The target is the hydrogenase maturation nickel metallochaperone HypA from Planctomycetota.

Target sequence: MHEMSLAQSLLDIARADVDAHPGLHPRLVRIAVGELASVEPKLLELAWREIGAELGSPAPQLEVDYCPCVQTCPTCGPVPDRQPGSWMRLCPSCDATLHVTGGDELDFVEIEYDLPE

Starting nanobody (both chains are numbered sequentially): EVQLVESGGGLVQAGGFLRLSCELRGSIISNPNMAWFRQAPGKEREFVAGMNSREYYAEFVKGRFTISRDNAKSTVYLQMSSLKPEDTAIYFCARPPRYPRYFTPETLDYWGRGTQVTVSS

A model of the two together, with the target as the first chain:
Amino acid sequence: MHEMSLAQSLLDIARADVDAHPGLHPRLVRIAVGELASVEPKLLELAWREIGAELGSPAPQLEVDYCPCVQTCPTCGPVPDRQPGSWMRLCPSCDATLHVTGGDELDFVEIEYDLPE
Amino acid sequence: EVQLVESGGGLVQAGGFLRLSCELRGSIISNPNMAWFRQAPGKEREFVAGMNSREYYAEFVKGRFTISRDNAKSTVYLQMSSLKPEDTAIYFCARPPRYPRYFTPETLDYWGRGTQVTVSS
Repeated sequence: MHEMSLAQSLLDIARADVDAHPGLHPRLVRIAVGELASVEPKLLELAWREIGAELGSPAPQLEVDYCPCVQTCPTCGPVPDRQPGSWMRLCPSCDATLHVTGGDELDFVEIEYDLPE
Repeated sequence: EVQLVESGGGLVQAGGFLRLSCELRGSIISNPNMAWFRQAPGKEREFVAGMNSREYYAEFVKGRFTISRDNAKSTVYLQMSSLKPEDTAIYFCARPPRYPRYFTPETLDYWGRGTQVTVSS
């Protein structure tokens, strides 16, 4: 499964971070996933539940920030109020081909640790 | 409870260097999502640089400022070089609630008190 392979890669990154914070328990791992990254966040979360316990007990939560793409007309500027999951090739105002930016995120963002007692 | 504490501001001559620090207190976060803004007298706060998994810079500071972090200390830095009098401002750090593609004052939850940077000619 593509999401399981990604989850393992994220776990490896997270483990390196956890090893650099000895004595601290990871509470939350945050990542960013772009609209165009071809990753289903729910499947990624399920894969994480299978392997995340390696980082600590209890296992840290995975929080996935979804990052939509921005579609921009070279003449009219950004397309406003685009609905999630919609895709347009042409500007609704002038039919020019839209330029796409963003949405390619597959980024490890941060780990939040429990405060020491 | 969560606090952002800036330090490292001061008076420096044009062409000089400063390193600003922004420490997150009350939570321990590796790779903290933080941004630097500045406000000169008579102007609105403006984005300077921001960091999440990527680094972002305002056009006016490209090549002169570098954002970095020390994940063990939950601290983000702004290394400023080739400083100009127009860089004189109060510099604020801020933390967004989510992974931001756009750093704006309206999307940021936590703000520090600011640190003054003054660049003399």

All structures and outcomes here are computed rather than measured, and real binding may differ.

## Variant 1

Would you keep the S27Y/S30T variant or drop it?

Result: Drop it; predicted binding suffers. In the parent sequence, CDR1 residue S27 hydrogen-bonds to target E112, while S30 bonds to target D17 and the I111 backbone. Threonine keeps the hydroxyl but adds a methyl that may crowd this site. The variant has no reliable pose to check.

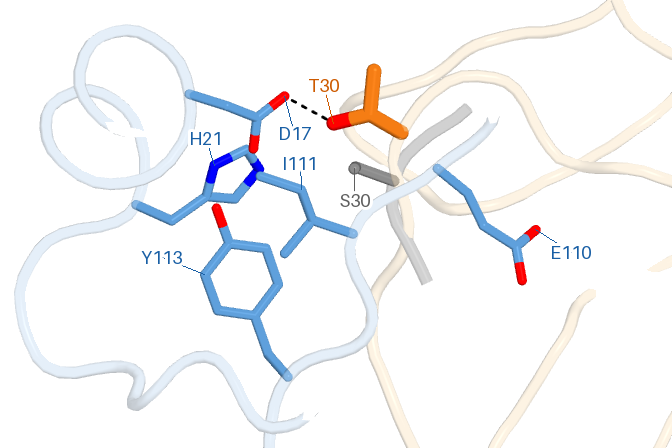
S30T near target D17 and I111, with the old side chain gray, the new one orange and target residues blue. Only one of the repeated predictions is pictured each time, with dashes for its possible hydrogen bonds; the description keeps to bonds found in a majority of the models.

## Variant 2

Give me a call on I29F/S30V/S53R: keep, cut, or indifferent?

Result: Cut; modelled binding worsens. I29 normally rests against target E110 and E112, and S53 in CDR2 hydrogen-bonds to target D107. Both replacements are bulkier, and valine removes the hydroxyl at 30. With the placement uncertain, no single edit can be blamed.

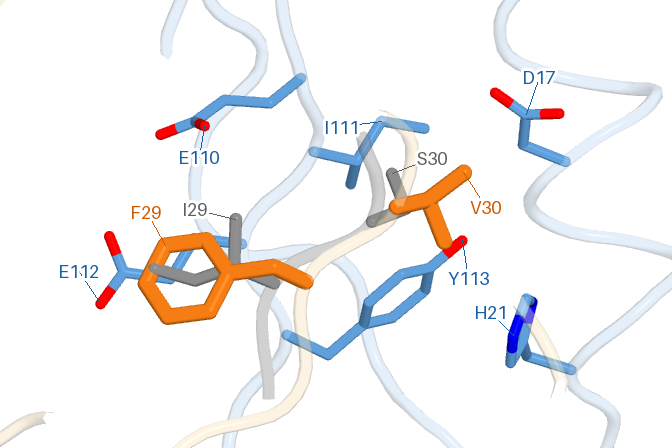
S30V and I29F beside target D17, E110, I111 and E112.

## Variant 3

Compared with the parent sequence, does G26V/I29F bind better?

Result: No, predicted binding declines, and the model finds no convincing arrangement. G26 only grazes target L115, but glycine may give CDR1 useful flexibility. Alternatively, phenylalanine may fit poorly where I29 meets the target strand.

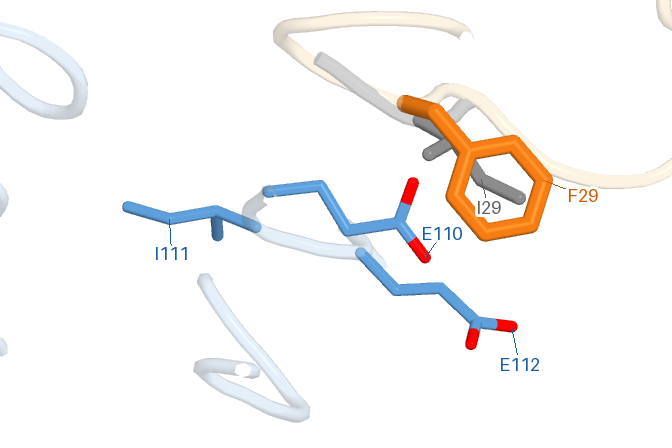
I29F beside target E110, I111 and E112.

## Variant 4

Is S27H/Y102M a neutral change as far as binding goes?

Result: Yes, it is predicted to be about neutral. H27 gives up the hydrogen bond to target E112, while binder I28 gains packing on target P116. CDR3 position 102 makes no lasting contact before or after. The serine's bond appears dispensable.

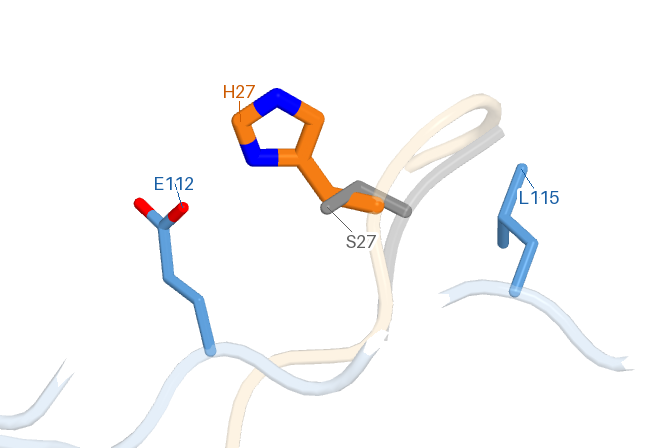
S27H near target E112 and L115.

## Variant 5

Does I28P/R54A/R98F improve recognition of the target?

Result: No, predicted recognition worsens sharply, with no dependable pose. I28 packs against target L24, Y113 and L115 and pairs backbones with Y113. Proline lacks an amide hydrogen and could disrupt that pairing. Alanine also removes the salt bridge from R54 to target D104, whereas R98 in CDR3 only skims target D65.

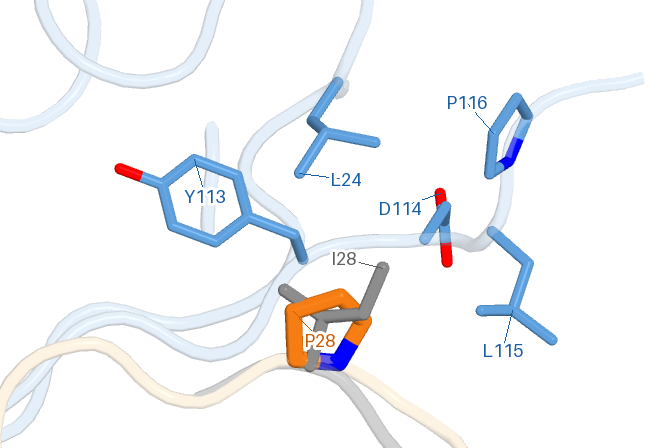
I28P among target L24, Y113 and L115.

## Variant 6

Would you expect S30Y/R98H to help this binder engage the target?

Result: No, it is expected to hinder engagement. The pose is unresolved, but a tyrosine ring may be too large for the spot where serine bonds to target D17 and I111. R98 makes little contact, though its replacement could contribute.

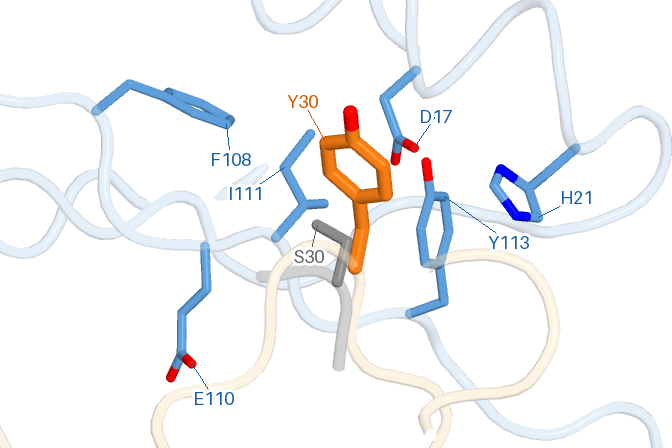
S30Y near target D17, H21 and I111.

## Variant 7

Is S30L/R101L a variant to keep or drop?

Result: Drop it; computed binding suffers. Leucine can replace neither the side-chain hydrogen bonds of S30 nor the links from R101, in CDR3, to target E105 and the P68 backbone. Either loss could matter, and the complex is too uncertain to tell.

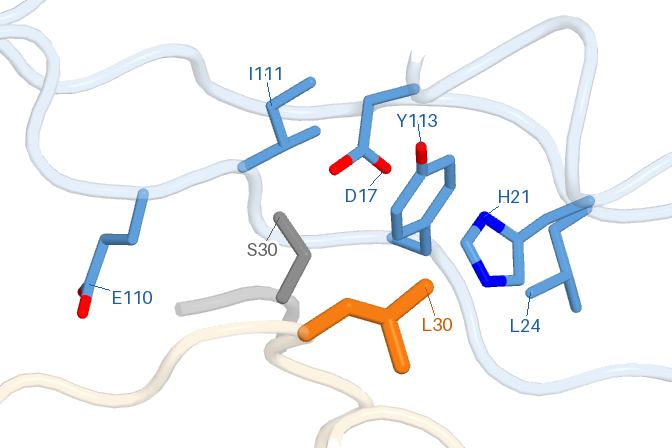
S30L near target D17, H21 and I111.

## Variant 8

What is your call on N31S/N33S: keep, cut, or indifferent?

Result: Keep; predicted binding improves, and this becomes the parent sequence. N31 leaned on target E110, and N33 hardly reached the strand. Now S31 hydrogen-bonds to the target V109 backbone, and S33 bonds to E110 through both backbone and side chain. Shorter side chains may let CDR1 settle closer.

Elsewhere, binder R98 gains a salt bridge to target E63 but nears the like-charged target R30. Binder Y99 loses its hydrogen bonds to target D65 and D107 and its packing on V109.

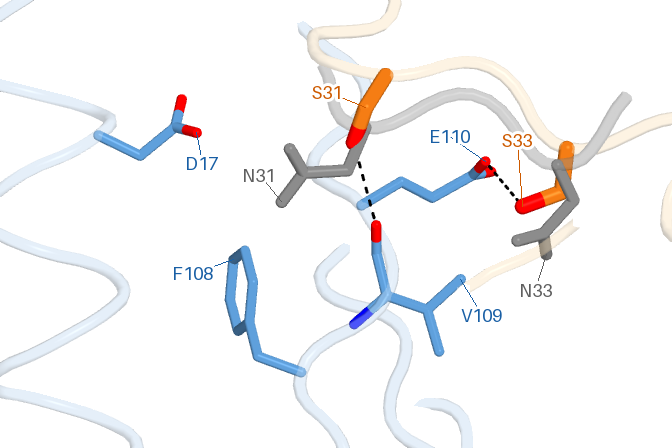
N31S and N33S beside target V109 and E110.

## Variant 9

Does R54A/Y102F bind better than the new parent sequence?

Result: No, modelled binding declines. In this parent, R54 forms salt bridges with target D104 and D107, while Y102 packs on target P68 and V70 and hydrogen-bonds to the C69 backbone. Neither replacement holds a contact, plausibly because the charge and hydroxyl are gone. Binder S33 also loses its bonds to target E110, although Y99 recovers its earlier contacts.

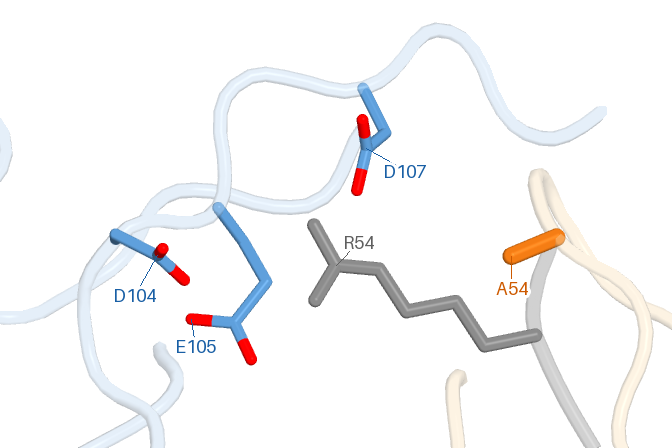
R54A near target D104, E105 and D107.

## Variant 10

Is R54T/Y99V/Y102R neutral for binding?

Result: No, it is predicted to be strongly detrimental. Threonine cannot form the salt bridges of R54, valine offers less surface than Y99 lays against target C67 and E105, and arginine replaces the ring at 102. These are possible causes only, since no trustworthy pose emerges.

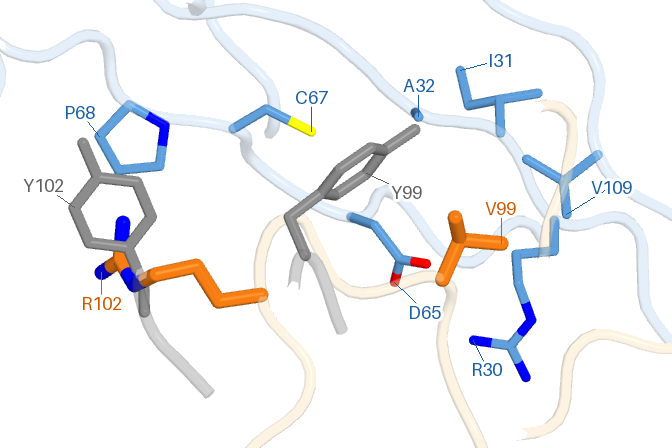
Y99V and Y102R laid onto the earlier design's pose, near target A32, D65, C67 and P68.

## Variant 11

Does S30T/S53L confer improved recognition?

Result: No, computed recognition is much worse, and the docking is uncertain. Leucine removes the hydroxyl that bonds to target D107, while threonine again enlarges position 30. Every edit of S30 so far accompanies a decline, though never on its own.

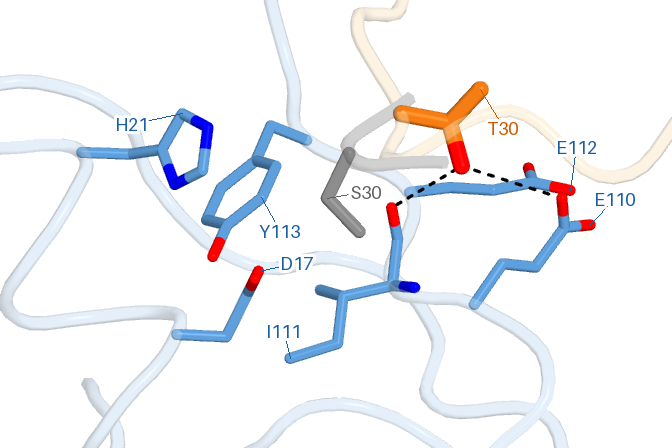
S30T near target D17, H21 and I111.

## Variant 12

Would you expect S27K/R101P to help engagement?

Result: Yes, the model says it should help, and both edits enter the parent sequence. K27 replaces serine's hydrogen bond to target E112 with packing and a salt bridge, despite lying near the positive target R27. P101 gives up the salt bridge to target E105, and binder R98 and Y99 lose contacts with target D65 and E105, respectively. The new charge pair may outweigh these losses, or proline may steady CDR3.

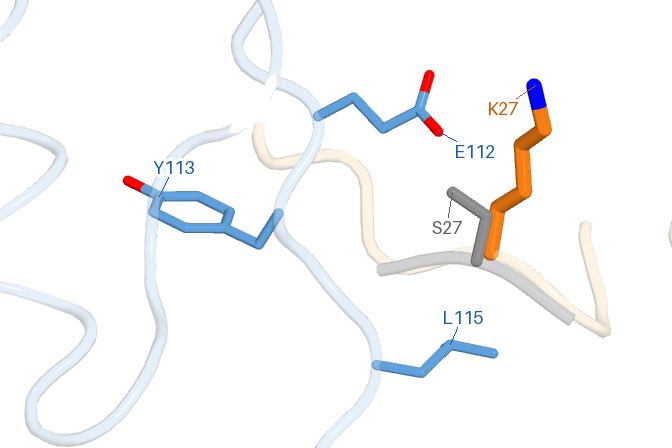
S27K near target E112, Y113 and L115.

## Variant 13

Would you keep or drop G26Y/I28V?

Result: Drop it; predicted binding suffers. V28 preserves the backbone pairing with target Y113 and the packing on L24 and Y113, but no longer packs on L115. Y26, like glycine, only brushes L115. The smaller side chain at 28 may leave this hydrophobic patch underfilled.

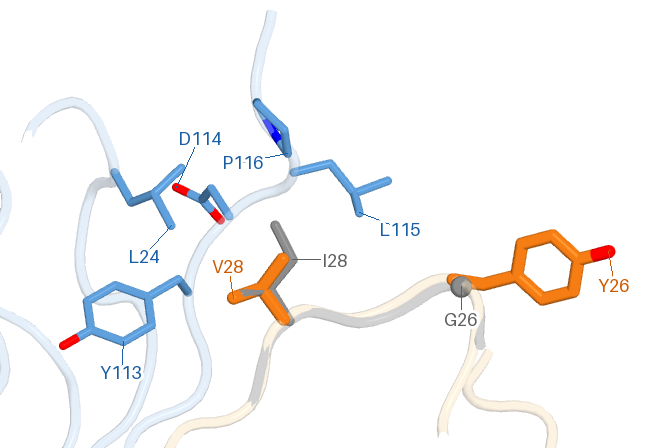
I28V and G26Y near target L24, Y113 and L115.

## Variant 14

Keep, cut, or indifferent on K27F/S31A?

Result: Cut; modelled binding worsens. Phenylalanine loses lysine's salt bridge and packing with target E112, a plausible cost. S31 makes only glancing contact in this parent, as does alanine. In CDR3, the P97 backbone also loses a hydrogen bond to target R30.

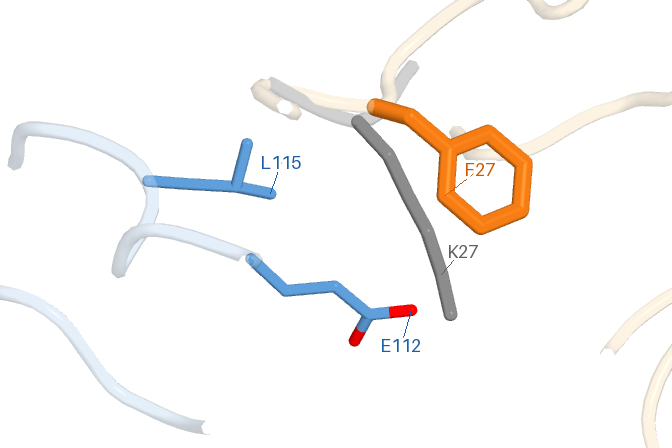
K27F near target E112 and L115.

## Variant 15

Does S31R/P32L/P97Y improve on the parent sequence?

Result: Yes, predicted binding improves, and all three edits carry forward. R31 reaches target F108, packing against it and hydrogen-bonding to its backbone, which may explain part of the gain. L32, like proline, scarcely meets target E110, and Y97 loses the bond to target R30.

Binder Y99 gains packing on target A32 and E105 and a backbone hydrogen bond to D65. Meanwhile, binder K27 loses its salt bridge but also its closeness to target R27, and binder S30 loses one bond to target I111.

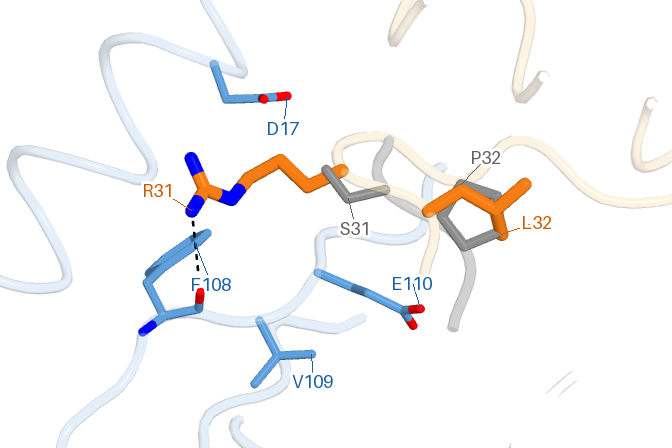
S31R and P32L beside target F108, V109 and E110.

## Variant 16

Is I29R/R31I a neutral change?

Result: No, it is computed to be highly detrimental, leaving no credible pose. Arginine at 29 might seem suited to target E110 and E112, but isoleucine's compact packing may matter more. At 31, isoleucine cannot make arginine's side-chain hydrogen bond to target F108.

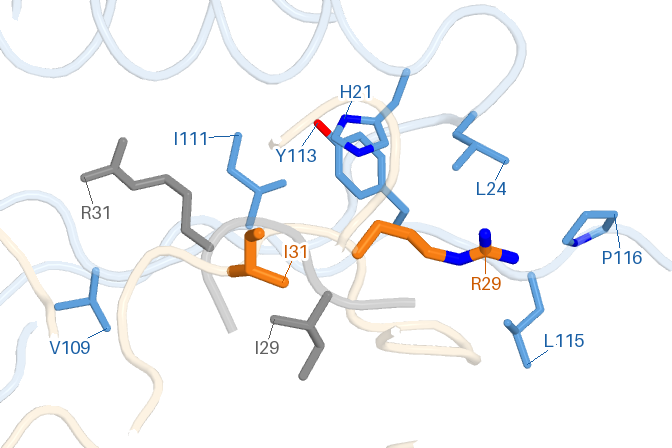
I29R and R31I with target V109, I111 and Y113.

## Variant 17

Does G26I/S53V/R98G improve recognition?

Result: No, predicted recognition worsens greatly. V53 still packs on target D107 but cannot hydrogen-bond to it, and neighbouring R54 loses its salt bridge to target D104. Positions 26 and 98 remain marginal contacts, and binder K27 regains its bridge to target E112. Weaker CDR2 contacts may contribute, but do not clearly explain so large a drop.

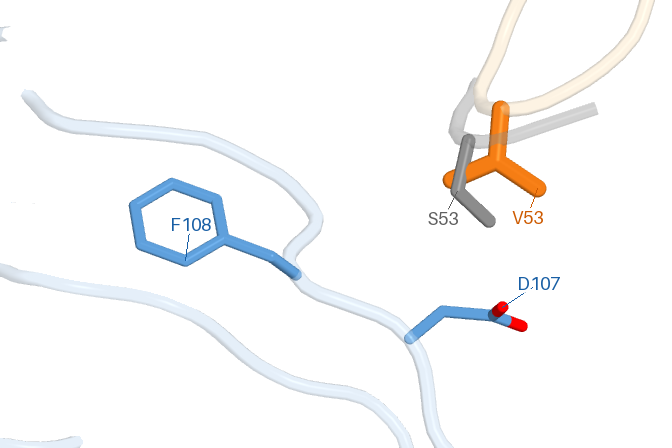
S53V beside target D107 and F108.

## What this target wants

The best design is variant 15, which carries S27K/N31R/P32L/N33S/P97Y/R101P. It has a confidently modelled interface and is predicted to bind far better than the start.

Final sequence: EVQLVESGGGLVQAGGFLRLSCELRGKIISRLSMAWFRQAPGKEREFVAGMNSREYYAEFVKGRFTISRDNAKSTVYLQMSSLKPEDTAIYFCARPYRYPPYFTPETLDYWGRGTQVTVSS

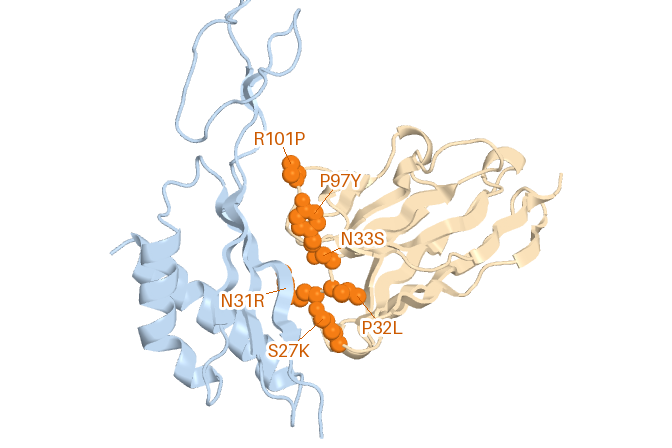
The final complex, with the target pale blue, the binder pale orange and side chains that differ from the start as orange spheres.

The predictions favor a CDR1 that lies along the target strand from F108 to Y113. Binder I28 supplies hydrophobic packing and backbone pairing, and I29 packs against target E110 and E112. Small serines at 30 and 33 hydrogen-bond to target D17 and E110, while the long R31 reaches target F108. Lysine suits position 27, although its salt bridge does not persist.

In CDR2, they favor a hydroxyl at 53 and a positive charge at 54, facing target D104 and D107. In CDR3, R95 pairs with target E110, though it was never varied, and the aromatic Y99 spans target A32, D65, C67, E105 and V109.

They disfavor enlarging G26 or S30, replacing I28 or I29, shrinking Y99, and stripping the polar groups from 53 and 54. Because every variant combined edits, these preferences are inferences rather than isolated effects.